Mutating a nanobody against an SCP2 domain-containing protein

Target, an SCP2 domain-containing protein from Actinomycetota: MSKKRTMKKRAAWEAKQLKKEMKKAKARKRRRRLLLLSLIAGGVMAAQASRKPKPTPGSGTVTLKDAEPGPLAFMMSEMVKGFLQDPSKKALADKMNVSVAIQDLDNQEMAATMDFKASDVTVSNGAAGADIYIGTELALLLSLSGAGKGKQMLQWLKTEDGKKVVNAVKSGRFKVKGAIKNAPQMALFQKFLTPTG

Starting nanobody binder, numbered sequentially along its chain: QVQLQESGGGLVQAGGSLRLSCAVSGIDFRKAYFYWYRQAPGKQRELVAIILTEDFMVYADSAKGRFTISRDNTKNTVYLQMDNLKPEDTAVYYCNAFYRGQHYWGQGTQVTVSS

A model of the two together, with the target as the first chain:
Amino acid sequence: MSKKRTMKKRAAWEAKQLKKEMKKAKARKRRRRLLLLSLIAGGVMAAQASRKPKPTPGSGTVTLKDAEPGPLAFMMSEMVKGFLQDPSKKALADKMNVSVAIQDLDNQEMAATMDFKASDVTVSNGAAGADIYIGTELALLLSLSGAGKGKQMLQWLKTEDGKKVVNAVKSGRFKVKGAIKNAPQMALFQKFLTPTG
Amino acid sequence: QVQLQESGGGLVQAGGSLRLSCAVSGIDFRKAYFYWYRQAPGKQRELVAIILTEDFMVYADSAKGRFTISRDNTKNTVYLQMDNLKPEDTAVYYCNAFYRGQHYWGQGTQVTVSS
Repeated sequence: MSKKRTMKKRAAWEAKQLKKEMKKAKARKRRRRLLLLSLIAGGVMAAQASRKPKPTPGSGTVTLKDAEPGPLAFMMSEMVKGFLQDPSKKALADKMNVSVAIQDLDNQEMAATMDFKASDVTVSNGAAGADIYIGTELALLLSLSGAGKGKQMLQWLKTEDGKKVVNAVKSGRFKVKGAIKNAPQMALFQKFLTPTG
Repeated sequence: QVQLQESGGGLVQAGGSLRLSCAVSGIDFRKAYFYWYRQAPGKQRELVAIILTEDFMVYADSAKGRFTISRDNTKNTVYLQMDNLKPEDTAVYYCNAFYRGQHYWGQGTQVTVSS
């Protein structure tokens, strides 16, 4: 066999191996993207309504459980109060019966739980016992609270802040527990958080 | 020992402005989060504002649009700029630090707004 034919066979084998590794990388990226989208894009999952009884609509009241709320508890309570001023957001919350904990992975005391009983929401310090847990870096949590001001969720993922979320998922710095088990409620929660233009 | 010392209070006419300062020592300032609280005579202490980062602040409804919390990491100092003051803003203003899961309080500074 000529040197040219042997070099051609080696190059073809190398191209095949590169294509195989690119497919593996694409599959890993797709799985992480789907996890990320399930955390952020609740609207698609909301069409698959829960079989649980619909909660009685609430008064739109937010209550801080603790006399000395931690920074995340205060932040979350003010954010939820703001969202509940919008009748469409209140209607989303009125379908919810779920608790969601948010925690800074670098400072375990930086944690809060939002307990949605329809649009009556109790916010407490700590992350213990919540139905859904979301853990990540504080800087990213703060970026998510601003995510989608004037932007759609998929376009937001292409922004600098959205790229930080994708990178955090890849590196294990964005942890989610209970989202699949509570998928309809997670979808409602994500739609509740998504700004409406 | 953790110390929070407020200053900059005083008497001001309605519509006026004050800048409160909170000098902080005894903790790693950059790893702490800071609040301003206030307590009017005969009322419960209430949250005014929190600063999580130089660029992320949360305000109670009573403070929105009029008050600005800020921090200077080089001076270990927290500020509350209060504009368009009203008699209802008359209170003792307290600085609070959240550090390693604990709340630390200053002694407070009096703000009095005359009509």

All structures and binding effects described here are computed predictions, not measurements.

Problem: If we swap in Phe56Ile and Phe98Tyr, does the binder hold onto the target any differently?

Solution: Yes, it is predicted to hold on far less well. Originally, binder Phe56 in CDR2 rests against target Met75 and Leu142, and Phe98 in CDR3 against target Pro71, Glu109 and Met110. The variant cannot be placed reliably on the target, so its contacts are unknown and neither mutation can be singled out.

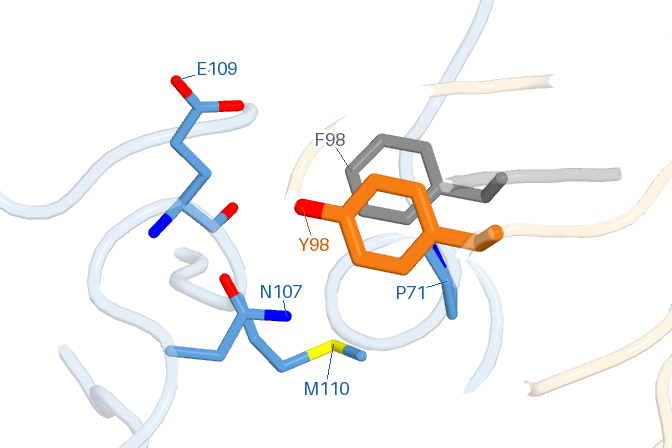
Binder Phe98Tyr, with the old side chain in gray, the new one in orange, and target Pro71, Asn107, Glu109 and Met110 in blue. These views use one predicted model apiece and draw its polar contacts as dashes; some don't hold up in repeat predictions, and the text doesn't count them.

Problem: Imagine a binder that differs from the starting design only by Ala32Ser and Met57Pro. How would its affinity compare?

Solution: Predicted affinity is higher, and this becomes the running best. Neither position, in CDR1 and CDR2 respectively, touches the target steadily before or after. Elsewhere, binder His103 gains a hydrogen bond to the backbone of target Glu68, and binder Trp105 settles against that residue. Proline may stiffen its loop, but the two mutations' effects cannot be separated.

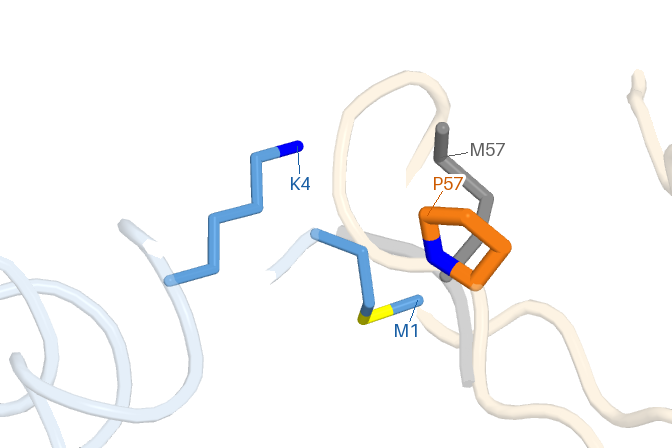
Binder Met57Pro, shown with target Met1 and Lys4.

Problem: Should Ile50Phe be avoided in the binder?

Solution: Yes, predicted binding drops sharply. This CDR2 position keeps target Pro71 and Phe74 and adds Met75, while binder Leu52 reaches target Leu138. The added contacts do not explain the loss, though the ring may be too bulky here.

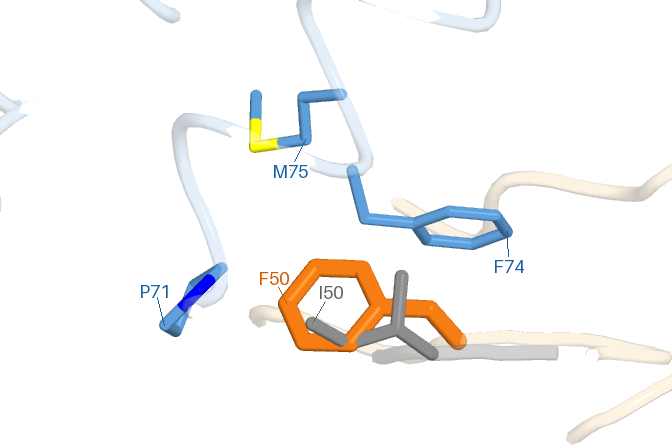
Binder Ile50Phe, with target Pro71, Phe74 and Met75.

Problem: Is there any binding benefit from Phe98Tyr with His103Met, both in CDR3?

Solution: None, the pair is a predicted liability. Binder Tyr98 keeps target Pro71, adds Gly70 and hydrogen-bonds to the Glu109 backbone, but leaves Met110. Binder Met103 only grazes target Glu68 and Pro69, lacking histidine's hydrogen bond, and binder Trp105 no longer lies against Glu68. Either mutation could be responsible.

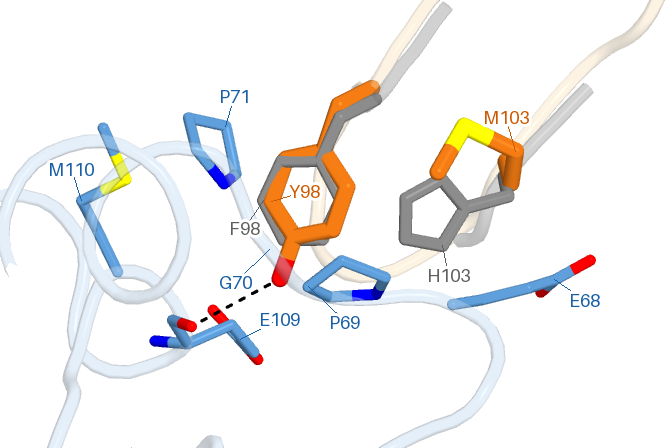
Binder Phe98Tyr and His103Met, with target Glu68 through Pro71, Glu109 and Met110.

Problem: If we swap in Asp55Gly, does the binder's hold change?

Solution: Yes, its predicted hold is far weaker. Neither residue at this CDR2 position contacts the target steadily, yet binder Phe56 loses target Met75 and binder His103 loses its bond to the target Glu68 backbone. Glycine's flexibility may unsettle the loop that positions Phe56.

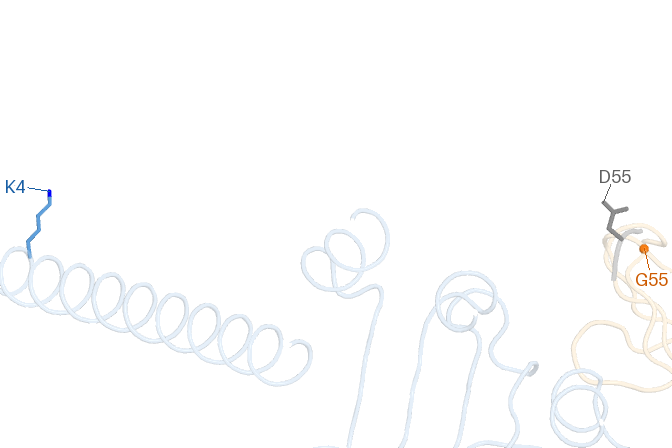
Binder Asp55Gly, shown with target Lys4.

Problem: Imagine the running best with Tyr35Phe and Phe98Trp. How would its affinity compare?

Solution: Computed affinity is higher, and both mutations are carried forward. Losing its hydroxyl, binder position 35 in CDR1 gives up a hydrogen bond to the target Pro69 backbone, but now meets Gly70 and Phe74 as well as Pro71. Binder Trp98 retains target Pro71, Glu109 and Met110 with a broader ring. Binder Leu52 also gains target Leu142, and binder His103 bonds to the Pro69 backbone. Together, the rings may fit this largely nonpolar surface better.

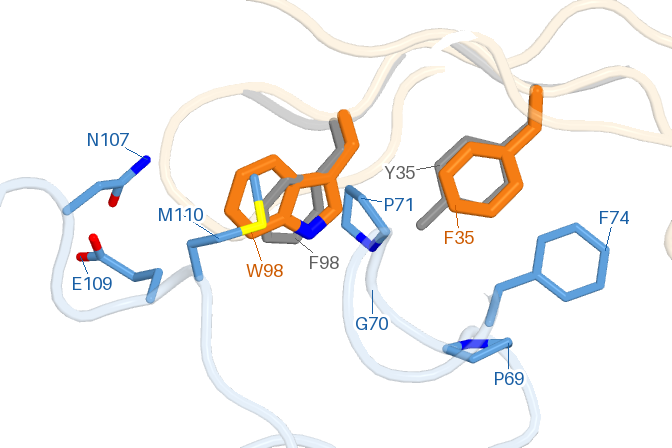
Binder Tyr35Phe and Phe98Trp, with target residues including Pro69, Pro71, Phe74 and Met110.

Problem: Should Phe56Val be avoided?

Solution: Yes, modelled binding drops. Binder Phe56 spans target Met75, Leu142 and Ser145, whereas valine makes no lasting contact. Binder Leu52 also loses Met75, and binder Lys64 loses its salt bridge to target Glu78. Valine is hydrophobic but probably too short to replace the ring.

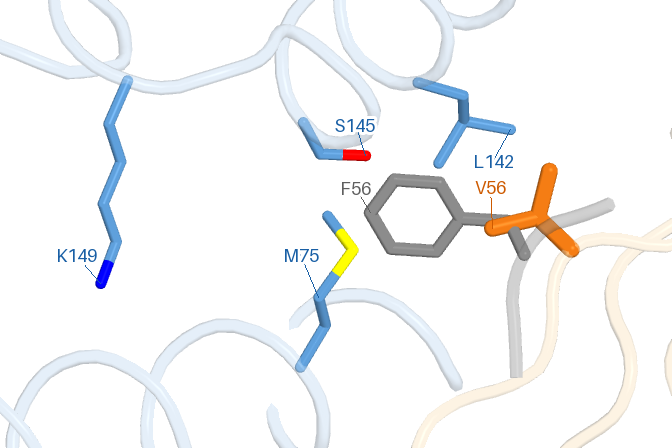
Binder Phe56Val, with target Met75, Leu142, Ser145 and Lys149.

Problem: Does Leu52Ser bring any binding benefit?

Solution: No, it is a predicted liability. Binder Leu52 in CDR2 touches target Pro71, Met75 and Leu142, and serine keeps none of these. Binder Tyr33 and Phe56 also lose target Leu138 and Leu142, respectively. A small polar side chain seems to leave this hydrophobic cluster underfilled.

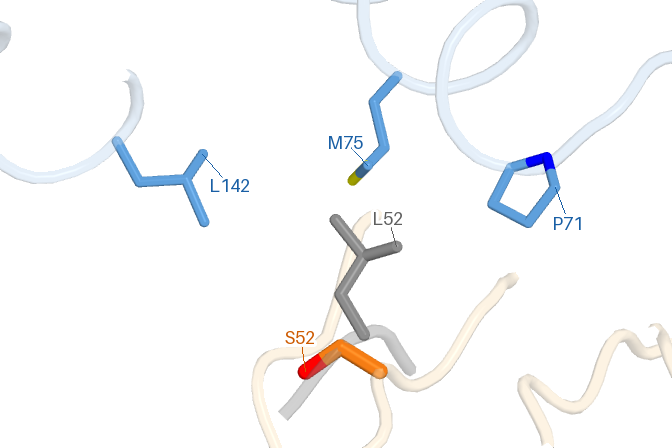
Binder Leu52Ser, with target Pro71, Met75 and Leu142.

Problem: If we swap in Glu54Ala and Phe56Ile, does the binder hold on any differently?

Solution: Yes, it is expected to hold on far more weakly. Binder position 54 in CDR2 has no stable contact either way. Ile56 loses the ring's contacts with target Met75, Leu142 and Ser145, and binder Leu52 loses Met75. This resembles the valine variant, although Glu54Ala may contribute.

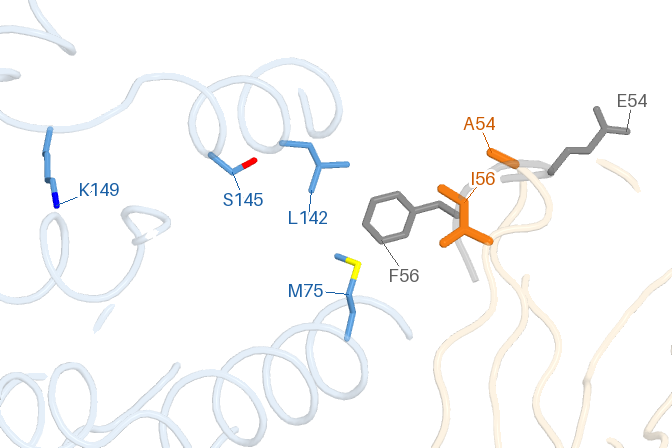
Binder Glu54Ala and Phe56Ile, with target Met75, Leu142, Ser145 and Lys149.

Problem: Imagine changing the running best only by Gly101Arg. How would its affinity compare?

Solution: Predicted affinity is far lower. Binder Gly101 in CDR3 just brushes target Glu109, so arginine might seem a natural charge partner, but the variant has no dependable bound arrangement. Added bulk or lost backbone freedom could be the cause.

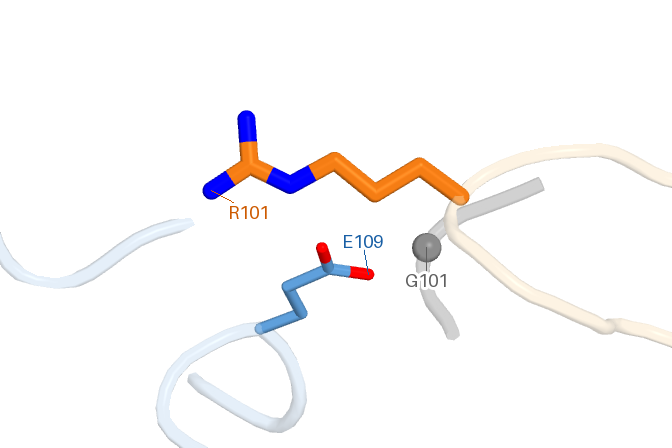
Binder Gly101Arg, shown with target Glu109.

Problem: Should the combination of Tyr33Phe and Phe56Ile be avoided?

Solution: Yes, computed binding falls steeply. Binder position 33 in CDR1 keeps target Pro71, Met110 and Leu138 without its hydroxyl. Binder Ile56 retains target Leu142 but loses Met75 and Ser145, and binder Leu52 again loses Met75. The contacts suggest position 56 as the cause, without clearing Tyr33Phe.

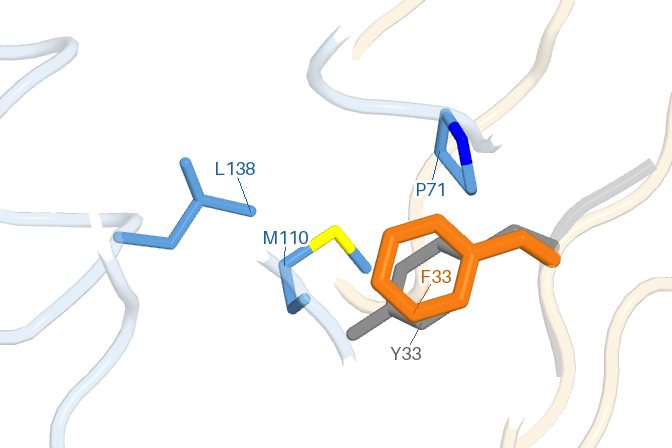
Binder Tyr33Phe, with target Pro71, Met110 and Leu138.

Problem: Is there any binding benefit from Trp98Tyr?

Solution: None, predicted binding weakens, and the binder shifts on the target. Tyr98 keeps target Met110 but trades Pro71 and Glu109 for Asn107 and Asp104, hydrogen-bonding to the latter. Binder Tyr33 loses target Pro71 and Met110, and binder Phe35 loses target Phe74. New contacts, including hydrogen bonds from binder Tyr33 to the target Ala139 backbone and from binder Gln44 to target Glu68, apparently do not compensate.

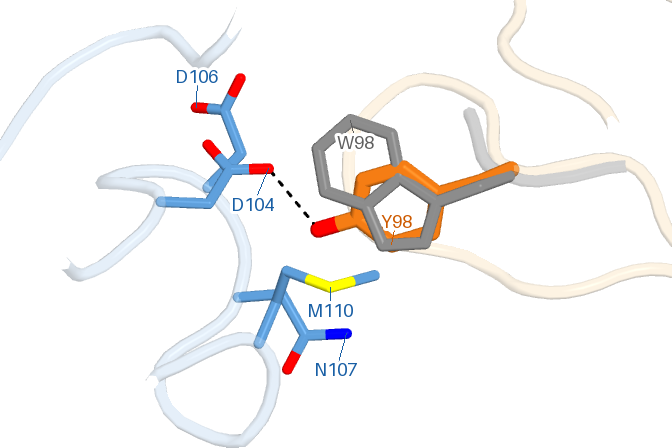
Binder Trp98Tyr, with the old binder overlaid on the new pose, alongside target Asp104, Asp106, Asn107 and Met110.

Problem: If we swap in Ile50Leu, does the binder's hold change?

Solution: Yes, it is predicted to hold on better, making this the running best. Leucine touches target Pro71 and Phe74 just as isoleucine does, while binder Leu52 loses target Leu142. These contacts do not explain the gain. Leucine's branching may suit a space that fits isoleucine less well and phenylalanine poorly.

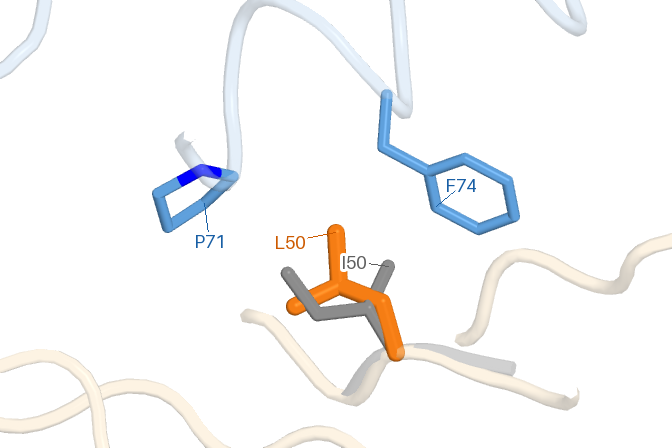
Binder Ile50Leu, with target Pro71 and Phe74.

Problem: Imagine the running best with Phe56Ile and Gly101Tyr. How would its affinity compare?

Solution: Modelled affinity is far lower. Where glycine only skims target Glu109, binder Tyr101 lies against it and forms hydrogen bonds. Binder Arg100 also bonds to Glu109, and binder Tyr33 to target Asn107. However, binder Ile56 loses target Met75 and scarcely reaches Leu142, while binder Tyr33, Leu52 and Trp98 lose target Leu138, Met75 and Met110, respectively. The polar gains seem not to repay the lost hydrophobic contact.

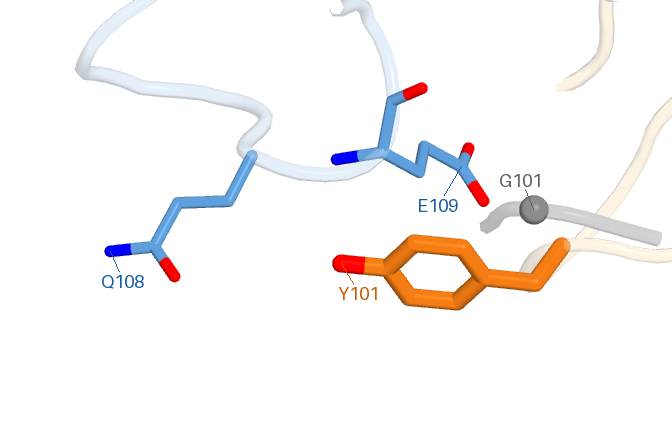
Binder Gly101Tyr, with target Gln108 and Glu109.

Problem: Should Phe56Val with Gly101Tyr be avoided?

Solution: Yes, predicted binding drops greatly. Binder Tyr101 and Arg100 again hydrogen-bond to target Glu109. Binder Val56 keeps target Leu142, but both it and binder Leu52 lose target Met75. Valine alone does less harm in an earlier running best, so Tyr101 may carry its own cost, though no variant isolates it.

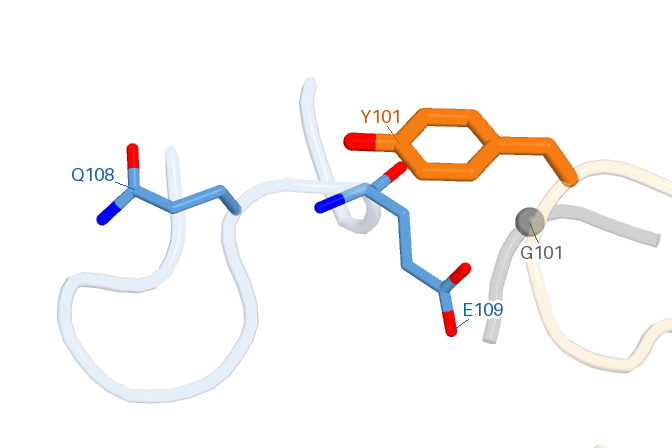
Binder Gly101Tyr in this variant, with target Gln108 and Glu109.

Problem: Does Arg100His bring any binding benefit?

Solution: Neither benefit nor harm is predicted, so the running best stays. Binder Arg100 in CDR3 only brushes target Glu109, and histidine lightly touches target Asn107 and Glu109. Such marginal contact probably leaves little to gain or lose.

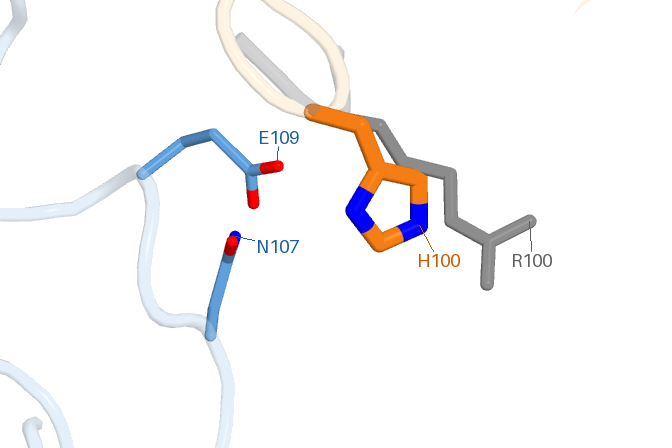
Binder Arg100His, with target Asn107 and Glu109.

The overall best carries Ala32Ser, Tyr35Phe, Ile50Leu, Met57Pro and Phe98Trp. It is predicted to bind far better than the starting design, and its interface is modelled with confidence.

Its sequence: QVQLQESGGGLVQAGGSLRLSCAVSGIDFRKSYFFWYRQAPGKQRELVALILTEDFPVYADSAKGRFTISRDNTKNTVYLQMDNLKPEDTAVYYCNAWYRGQHYWGQGTQVTVSS

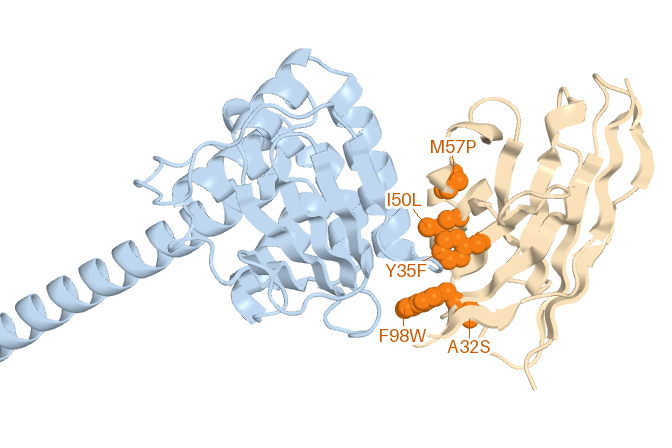
The whole final complex, with the target in pale blue, the binder in pale orange and the side chains that differ from the start as orange spheres.

The predictions favor a binder that closely covers target Pro71, Phe74, Met75, Met110, Leu138 and Leu142. On the binder, that means aromatic rings at Tyr33, Phe35, Phe56 and Trp98, and leucines at 50 and 52, supported by Leu47 and Val58. Polar contacts complete the interface: binder His103 hydrogen-bonds to the backbone of target Glu68 and Pro69, and binder Lys64 pairs with target Glu78. Residues without steady contacts matter too, with binder Asp55 and the Ser32 and Pro57 pair favored.

The predictions argue against shrinking binder Phe56 or Leu52, and against phenylalanine at 50, glycine at 55, tyrosine at 98 or a large side chain at 101. They favor keeping the hydrophobic fit over adding hydrogen bonds at its expense.